Nanobody designs against a bacterial SRPBCC domain-containing protein

Target, an SRPBCC domain-containing protein: MKVVEVRRTIDAPPGKVWAILTDAKALQSSRLGITRIEGDIAPGSRFKLWAEVSPDRAFSLRVAECEANRHMVWEGGMPLGLFTGRRHYHLTPAGGGTELHIREEFTGLLSGLIWKSMPDLNPAFNQMADGVKRLAEGGRVEP

Starting nanobody, numbered sequentially along the chain: QVQLVESGGGLVQPGRSLRLSCAASGYTIRNSPIAWYRQAPGKQRELVASIISESLIVYADSVKGRFTISRDNGKNTVYLQMNSLKPEDTAVYYCNVDGYDYWGQGTQVTVSS

Predicted complex (target, then binder):
């Protein structure tokens, strides 16, 4: 199993972070490393995502798990246990703010081979997490 | 709506060749993962060949050197060239794009003497 992950402390409540993570327009327009999304990010939905690390290739994903304001999983890959990527988003309340944990796990018979052909994903994960933090903290604070 | 239509299957003698085609509509295959799978009677579906990325093409060991996966982005079509066919290649062949979501109806290949 291969893993990439990142953590950030965000000075915004989990609901605000969640709203960003489920807003396809915000995600593709905010320099998060996502250039385009087709479809909705909602429970059980399927969507396509284009990323700066592979700009000409769409990734077909589904929202495999979704617990509002707490946890979401994006899942994609190949069928028959050949390759699966599962990206977890965990939101934990922390003193009026949120701890964001993004973790992606790569499994399956071809995961070792595919992992070797992939670029280093750590910069993209940091870019994503920093962008979500920036968006969540950059909004107006309401009374 | 995405549709995948496989064609080119048939009954052939061992040692012969077939070329399978998979025409896609409602979905552009350019730069997407593409694959061929097969399922023989009483067997599980198995990967035959995949273009996972521009730099990563995989084949099942049983077909290496005999089968070639390709695509024509202009025709939005995926191909499988099958040479030196063996009775063990008898199966329904399925085209798949984007991994989980898009499968064709399949085309039967029967290799029999």
């Amino acid at each position: 199993m291969k893993v990439v992950e990142v953590r950030r402390t965000i000075d915004a409540p989990p609901g605000k972070v969640w709203a960003i993570l489920t807003d396809a327009k915000a995600l593709q327009s905010s320099r998060l490393g996502i250039t385009r999304i087709e479809g909705d990010i909602a429970p059980g939905s399927r969507f396509k995502l284009w990323a700066e690390v592979s700009p000409d290739r769409a990734f077909s994903l589904r929202v495999a798990e979704c617990e509002a304001n707490r946890h979401m999983v994006w899942e994609g890959g190949m069928p028959l246990g050949l390759f699966t990527g599962r990206r977890h988003y965990h939101l934990t309340p922390a003193g009026g703010g949120t701890e964001l944990h993004i973790r992606e796990e790569f499994t399956g018979l071809l995961s070792g081979l595919i992992w070797k052909s992939m670029p280093d994903l750590n910069p993209a994960f940091n870019q994503m997490a920093d962008g979500v933090k920036r968006l969540a903290e950059g909004g107006r604070v309401e009374p | 709506q995405v549709q995948l239509v496989e064609s080119g299957g048939g009954l052939v003698q061992p040692g012969r060749s077939l070329r399978l085609s998979c025409a896609a509509s409602g979905y552009t295959i350019r730069n997407s993962p593409i694959a061929w799978y097969r399922q023989a009677p009483g067997k599980q579906r198995e990967l035959v060949a995949s273009i996972i990325s521009e730099s990563l093409i995989v084949y099942a060991d049983s077909v290496k050197g005999r089968f070639t996966i390709s695509r024509d982005n202009g025709k939005n079509t995926v191909y499988l060239q099958m040479n030196s066919l063996k009775p063990e290649d008898t199966a329904v062949y399925y085209c798949n794009v984007d991994g989980y979501d898009y499968w064709g109806q399949g085309t039967q290949v029967t290799v029999s003497s």

Every structure and binding outcome described here was predicted by computation rather than measured.

Design 1. Given N96W and Y100T in CDR3, the variant was expected to roughly equal the starting nanobody in binding the target. Tyr100 had lain along the target's Gly76 to Pro79 loop, hydrogen bonding to the Met78 backbone and to Thr84, whereas the smaller threonine only grazed target Lys48. Trp96 settled against Met78 and Pro79, perhaps making up for that loss. The starting nanobody remained the parent sequence.

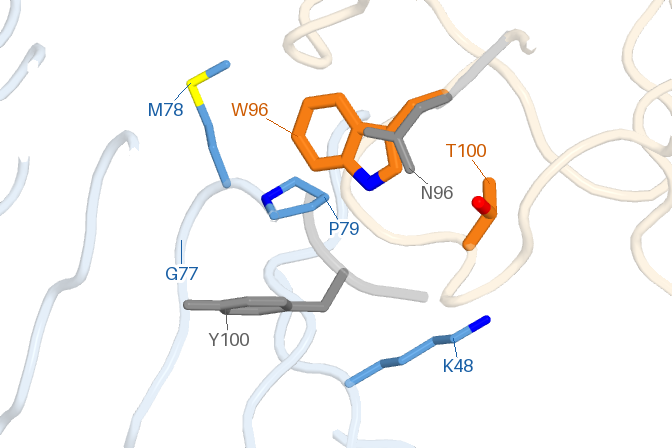
N96W and Y100T near target Lys48, Gly77, Met78 and Pro79, with the old binder laid onto the new pose, old side chains in gray, new ones in orange and target residues in blue. Here and below, any dashes link polar atoms that lie close in one sampled model; some don't hold up in repeat predictions, and the text doesn't count them.

Design 2. The modeled complex suggested that N31D in CDR1, with E54P and I57T in CDR2, tightened binding versus the parent sequence. Asn31 had simply rested on target Asp56. Asp31 hydrogen bonded to target Trp50 and paired backbone to backbone with Ala58, which may have outweighed the like charge of Asp56 nearby. Pro54 packed on Asp56, while Thr57 made no lasting contact. All three changes were carried forward.

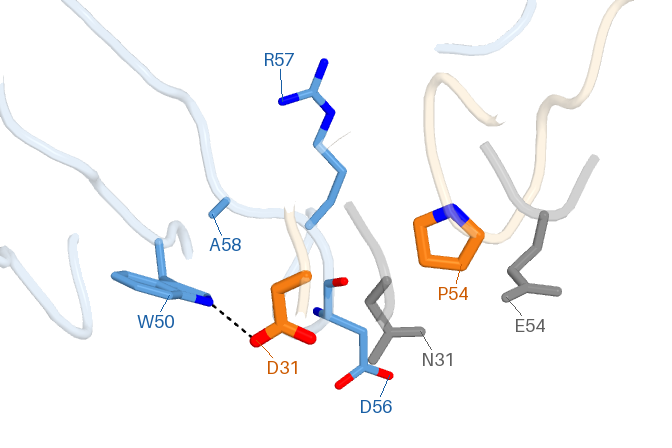
N31D and E54P beside target Trp50, Asp56, Arg57 and Ala58.

Design 3. D31N in CDR1 and I52L in CDR2 were together predicted to reduce affinity. Back as asparagine, position 31 lost its hydrogen bonds to target Trp50 and Ala58, and the binder's Ser32 let go of target Lys48. Leu52 kept isoleucine's packing on target Met78 and Ile114 but not its backbone bond to Arg57. Either loop could have been responsible, and the parent sequence stayed.

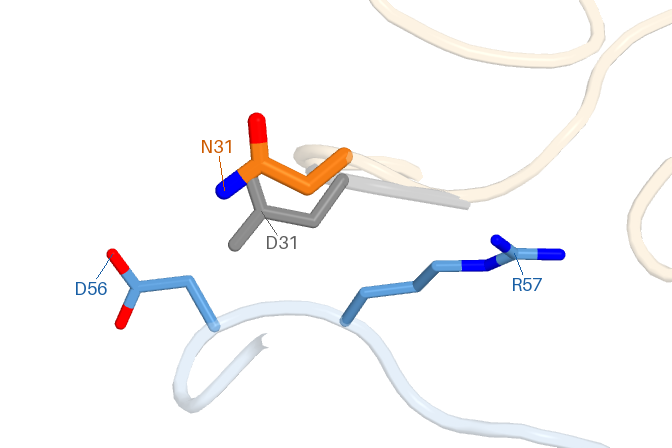
D31N near target Asp56 and Arg57, with the old binder laid onto the new pose.

Design 4. With P54H in CDR2 and D98L in CDR3, the variant was expected to fall far short of the parent sequence. No reliable binding pose emerged, so the new contacts were unknown. Pro54 had packed on target Asp56, and Asp98 had hydrogen bonded to target Ser60. Leucine cannot make that side-chain bond, though the histidine may also have contributed. Neither change was kept.

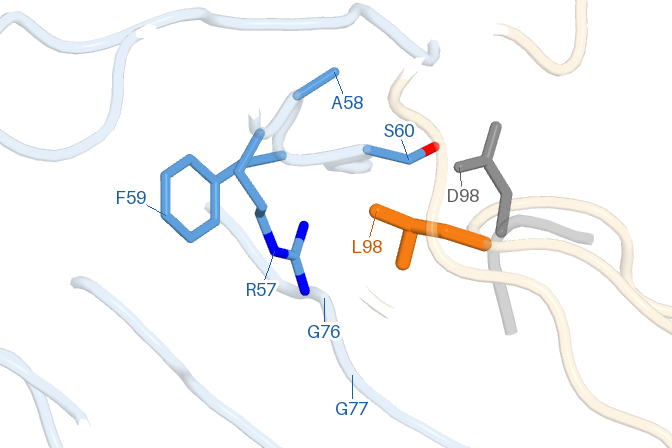
D98L laid onto the earlier design's pose, among target Arg57, Ala58, Phe59, Ser60, Gly76 and Gly77.

Design 5. Modeling suggested that Y100L alone, in CDR3, strengthened binding. In the parent sequence, Tyr100 had hydrogen bonded to target Glu75 and touched Pro79. Leu100 instead packed on target Arg46, whose long side chain offers some nonpolar surface. The binder's Asp101 lost its salt bridge to Arg46, while Asp98 traded its bond to target Ser60 for a salt bridge with Lys48. A compact hydrophobic residue apparently suited this spot, and the design became the parent sequence.

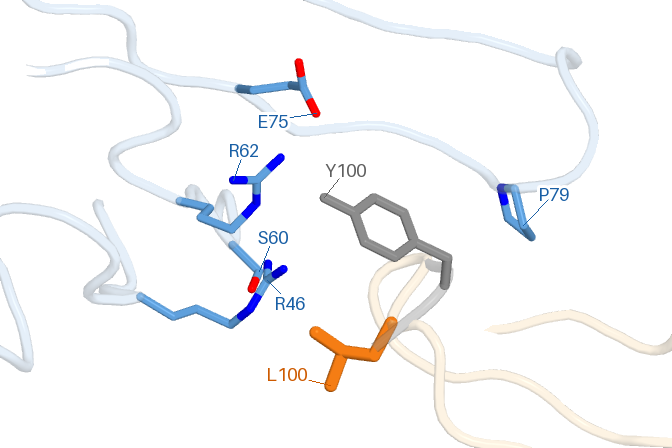
Y100L with target Arg46, Ser60, Arg62, Glu75 and Pro79.

Design 6. P33E, P54R and D98E, one in each CDR, were predicted to reduce affinity sharply. The binder could not be placed with confidence. Pro33 had rested on target Arg57, Pro54 on Asp56, and Asp98 had paired with Lys48. Replacing both prolines could have loosened the loops, and glutamate might have been too long at 98, but the effects could not be separated. The changes were dropped.

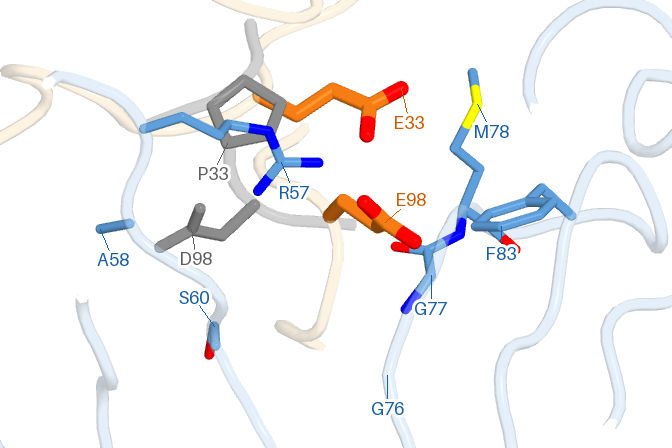
P33E and D98E laid onto the earlier design's pose, near target Arg57, Ala58, Ser60, Gly77 and Met78.

Design 7. Given S32D in CDR1 and S50G and L56F in CDR2, the variant was expected to bind far more weakly than the parent sequence. Asp32 turned serine's hydrogen bond with target Lys48 into a salt bridge, Gly50 gave up a faint touch on Met78, and Phe56 covered the same helical residues as leucine: Leu113, Ile114 and Ser117. However, the binder's Ile52 lost hold of target Arg57 and Ile114. The bulkier ring may have displaced it, although these contacts only partly explained the drop. The parent sequence stood.

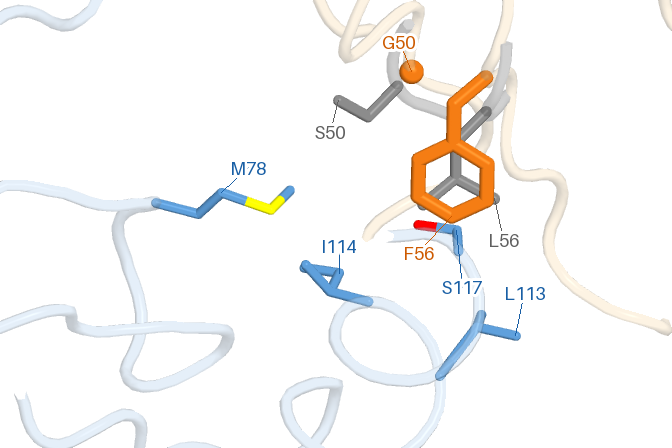
S50G and L56F near target Met78, Leu113, Ile114 and Ser117.

Design 8. The modeled complex suggested that D98N in CDR3 loosened binding. Asn98 still sat on target Ser60 but, being uncharged, lost the salt bridge to Lys48. The binder's Ser32, Pro54 and Leu100 also lost contacts. Because asparagine is nearly the same shape as aspartate, this single change pointed to a preference for negative charge near the target's Lys48 and Arg57. Asp98 was retained.

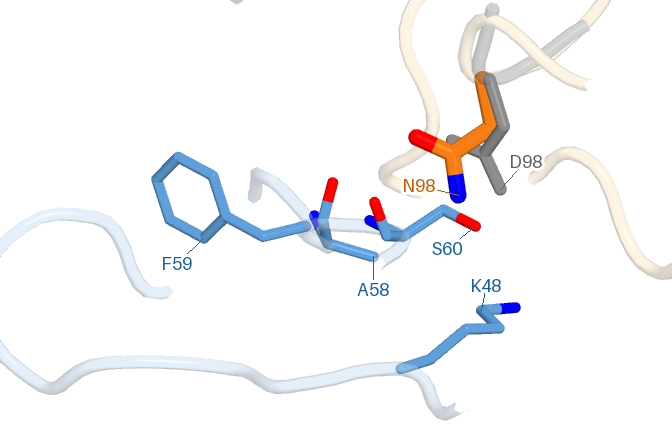
D98N beside target Lys48, Ala58, Phe59 and Ser60.

Design 9. T28V in CDR1 and G99T in CDR3 were predicted to lower affinity. Val28 only brushed target Lys48, as threonine had. Thr99 pressed on target Gly76 and Gly77, where glycine had made only light contact with that loop. Meanwhile the binder's Leu100 left target Arg46, and Asp98 switched from Lys48 back to Ser60. A side chain at 99 may have nudged CDR3 out of position. Both changes were discarded.

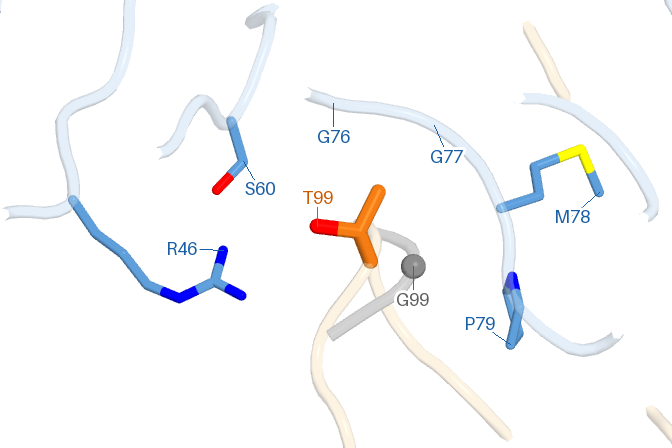
G99T near target Arg46, Ser60 and the Gly76 to Pro79 loop.

Design 10. Given D31G and P33Q in CDR1, the variant was expected to surpass the parent sequence. Gly31 gave up the bond to target Trp50 but kept the backbone pairing with Ala58, and it removed a negative charge from beside Asp56. Where Pro33 had rested on target Arg57, Gln33 hydrogen bonded to the Gly77 backbone and packed on Met78. The binder's Tyr27 gained a bond to target Ser60, while Asp98 lost its salt bridge. Less repulsion, glutamine's reach, or both could explain the gain. This became the parent sequence.

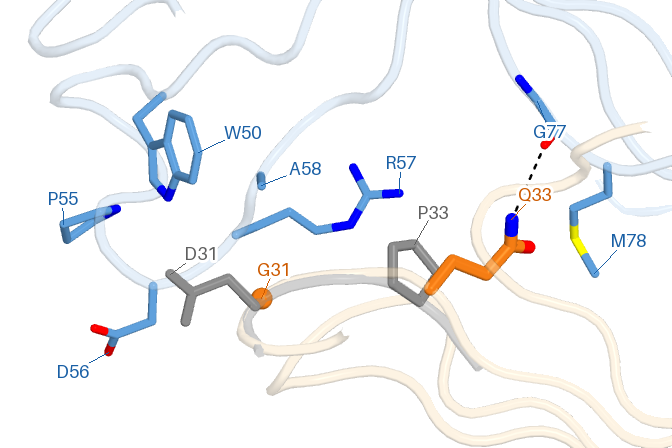
D31G and P33Q with target Trp50, Asp56, Arg57, Ala58, Gly77 and Met78.

Design 11. Modeling suggested that L56E in CDR2 greatly weakened binding. Leu56 had packed against Leu113, Ile114 and Ser117 on the target's helix, whereas glutamate only skimmed Leu113 and Ser117. A charged group is poorly suited to such a greasy patch, and as the sole change it gave good evidence that this hydrophobic contact mattered. Leucine stayed.

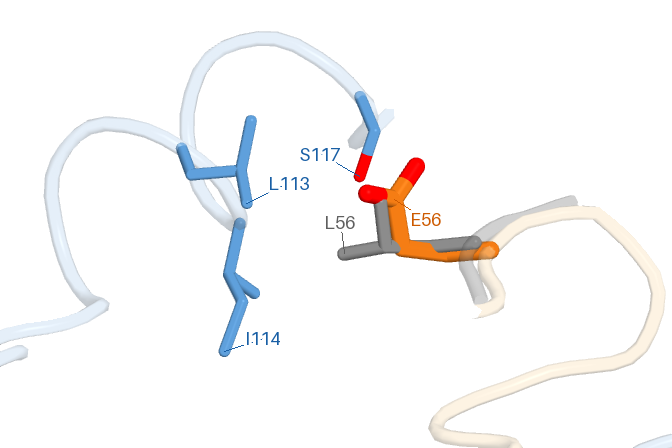
L56E facing target Leu113, Ile114 and Ser117.

Design 12. S32E in CDR1, V58R in CDR2 and L100N in CDR3 were predicted to cause a large loss of affinity. No dependable pose was found. Ser32 had hydrogen bonded to target Lys48, Val58 had lain lightly against Leu110 and Leu113, and Leu100 had packed on Arg46. A longer acid at 32, a charge beside the hydrophobic helix and the loss of leucine were all plausible causes. None was carried forward.

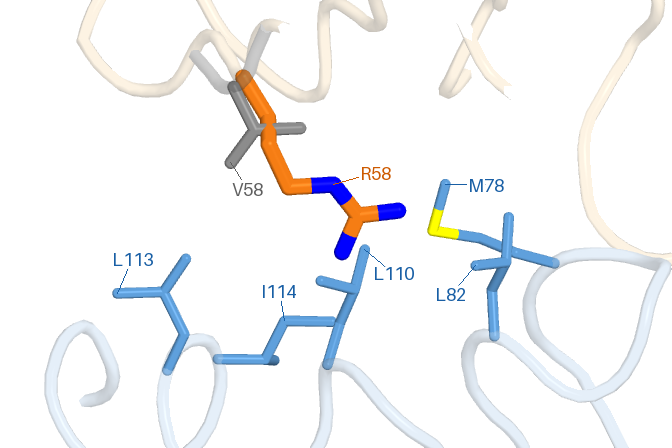
V58R laid onto the earlier design's pose, near target Met78, Leu82, Leu110, Leu113 and Ile114.

Design 13. With Y27E in CDR1 and I52L in CDR2, the variant was expected to bind far less well than the parent sequence. Tyr27 had packed on target Lys48 and hydrogen bonded to Ser60, and Glu27 replaced this with a salt bridge to Lys48. Leu52 kept isoleucine's contacts, but the binder's Gln33 came off target Met78 and Pro54 off Asp56. Losing the ring may have been costly, though I52L had now appeared in both this decline and design 3. The parent sequence was unchanged.

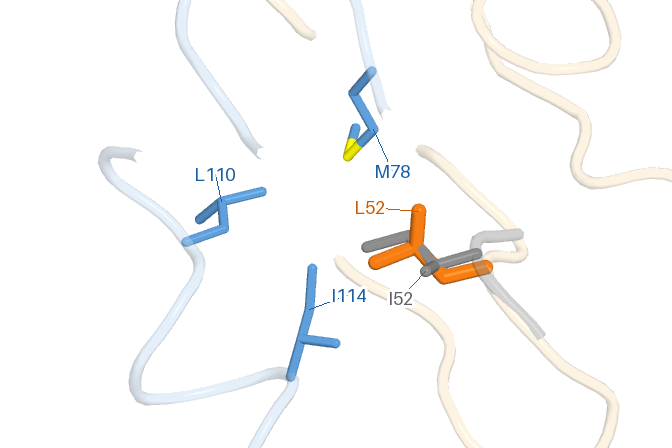
I52L beside target Met78, Leu110 and Ile114.

Design 14. The modeled complex suggested that R30K in CDR1 left binding about the same. Arg30 had only grazed target Lys48 and Ala58, and lysine made no persistent contact. Elsewhere, the binder's Asp98 gained a salt bridge to target Arg57 and Pro54 slipped off Asp56. Position 30 seemed peripheral, and the change was not adopted.

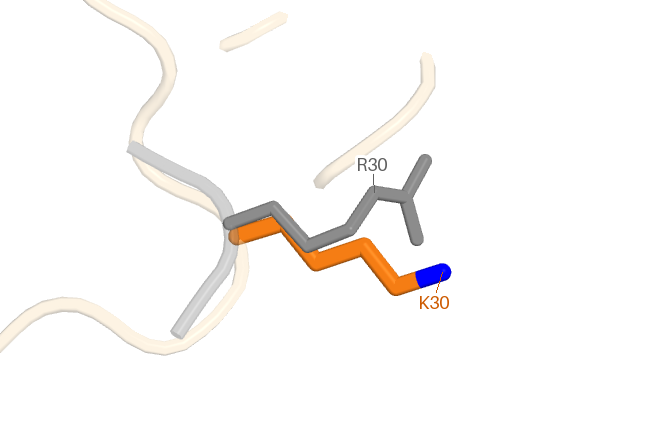
R30K, with no target residue close enough to be drawn.

Design 15. G31S, L56G and L100R, spread across the three CDRs, were predicted to cut affinity severely. Ser31 kept the backbone pairing with target Ala58 and added contacts with Trp50 and Asp56. But Gly56 lost the target's helix, and Arg100 put a positive charge against Arg46. The pose shifted, pulling the binder's Tyr27 and Thr28 off target Lys48. Lost packing and charge repulsion were the likeliest causes, and the changes were set aside.

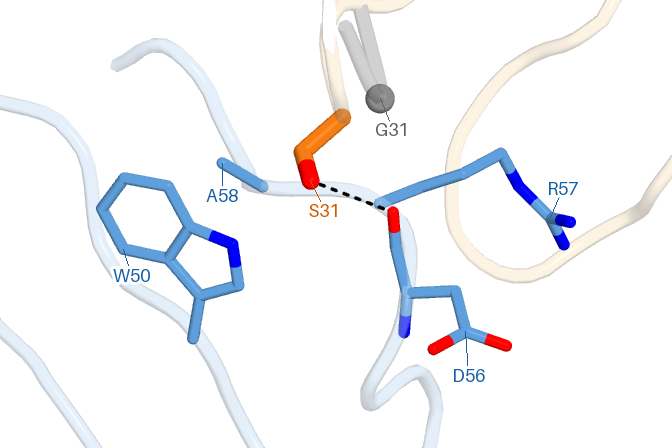
G31S near target Trp50, Asp56, Arg57 and Ala58.

Design 16. Given T28D and R30S in CDR1 and P54R in CDR2, the variant was expected to roughly match the parent sequence. Asp28 kept the backbone bond to target Lys48, and Ser30 only brushed Ala58. Arg54 exchanged proline's packing for a salt bridge with target Asp56, while the binder's Ser32 lost its bond to Lys48. Arginine was apparently tolerable at 54 here, so it may not have driven the decline in design 6. The parent sequence was kept.

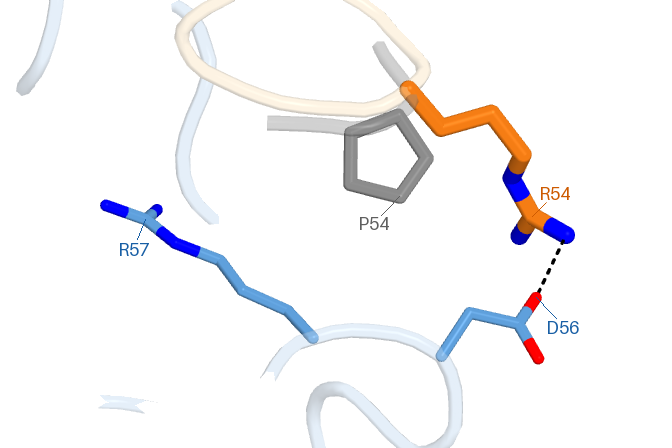
P54R beside target Asp56 and Arg57.

The best overall was design 10, which carried N31G, P33Q, E54P, I57T and Y100L relative to the start. It was predicted to bind far better than the starting nanobody, with a confidently modeled interface.

Final sequence: QVQLVESGGGLVQPGRSLRLSCAASGYTIRGSQIAWYRQAPGKQRELVASIISPSLTVYADSVKGRFTISRDNGKNTVYLQMNSLKPEDTAVYYCNVDGLDYWGQGTQVTVSS

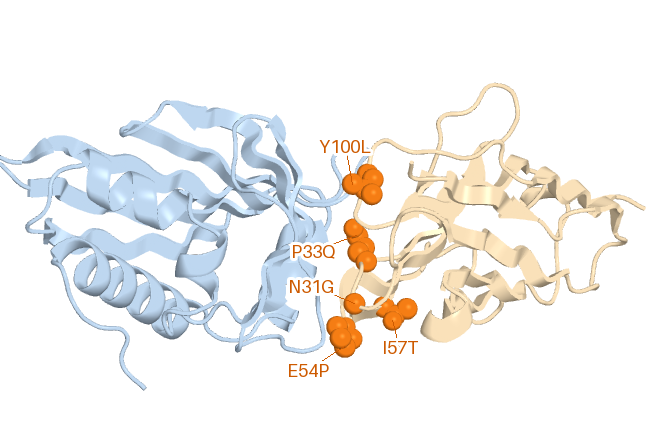
The final complex, with the target in pale blue, the binder in pale orange and side chains that differ from the start as orange spheres.

For this target, the predictions favored hydrophobic packing on its helix and its Met78 to Leu82 loop. The binder's Leu56 covered target Leu113 and Ile114, with Ile52 bridging Ile114 and Met78. Framework residues Tyr37, Arg45, Leu47 and Trp103 lay along the loop, though they were never varied.

On the target's polar side, the predictions favored backbone pairing and well-fitted side chains. The best CDR1 had Tyr27 on target Lys48 and Ser60, a small Ser32 bonded to Lys48, Gly31 paired with Ala58, and Gln33 reaching Gly77 and Met78. In CDR3, single changes supported aspartate over asparagine at 98, although its salt bridge came and went, and leucine over tyrosine at 100, against target Arg46. Binder positions 28, 30 and 54 appeared more forgiving.

The clearest thing to avoid was glutamate at binder position 56. Glycine or phenylalanine there, acids at 27 or 32, leucine at 52, threonine at 99, and arginine or asparagine at 100 also accompanied weaker predicted binding, but only alongside other changes. A new salt bridge was no guarantee of a predicted gain, so the models favored preserving the existing packing and avoiding like charges beside the target's Asp56 and Arg46.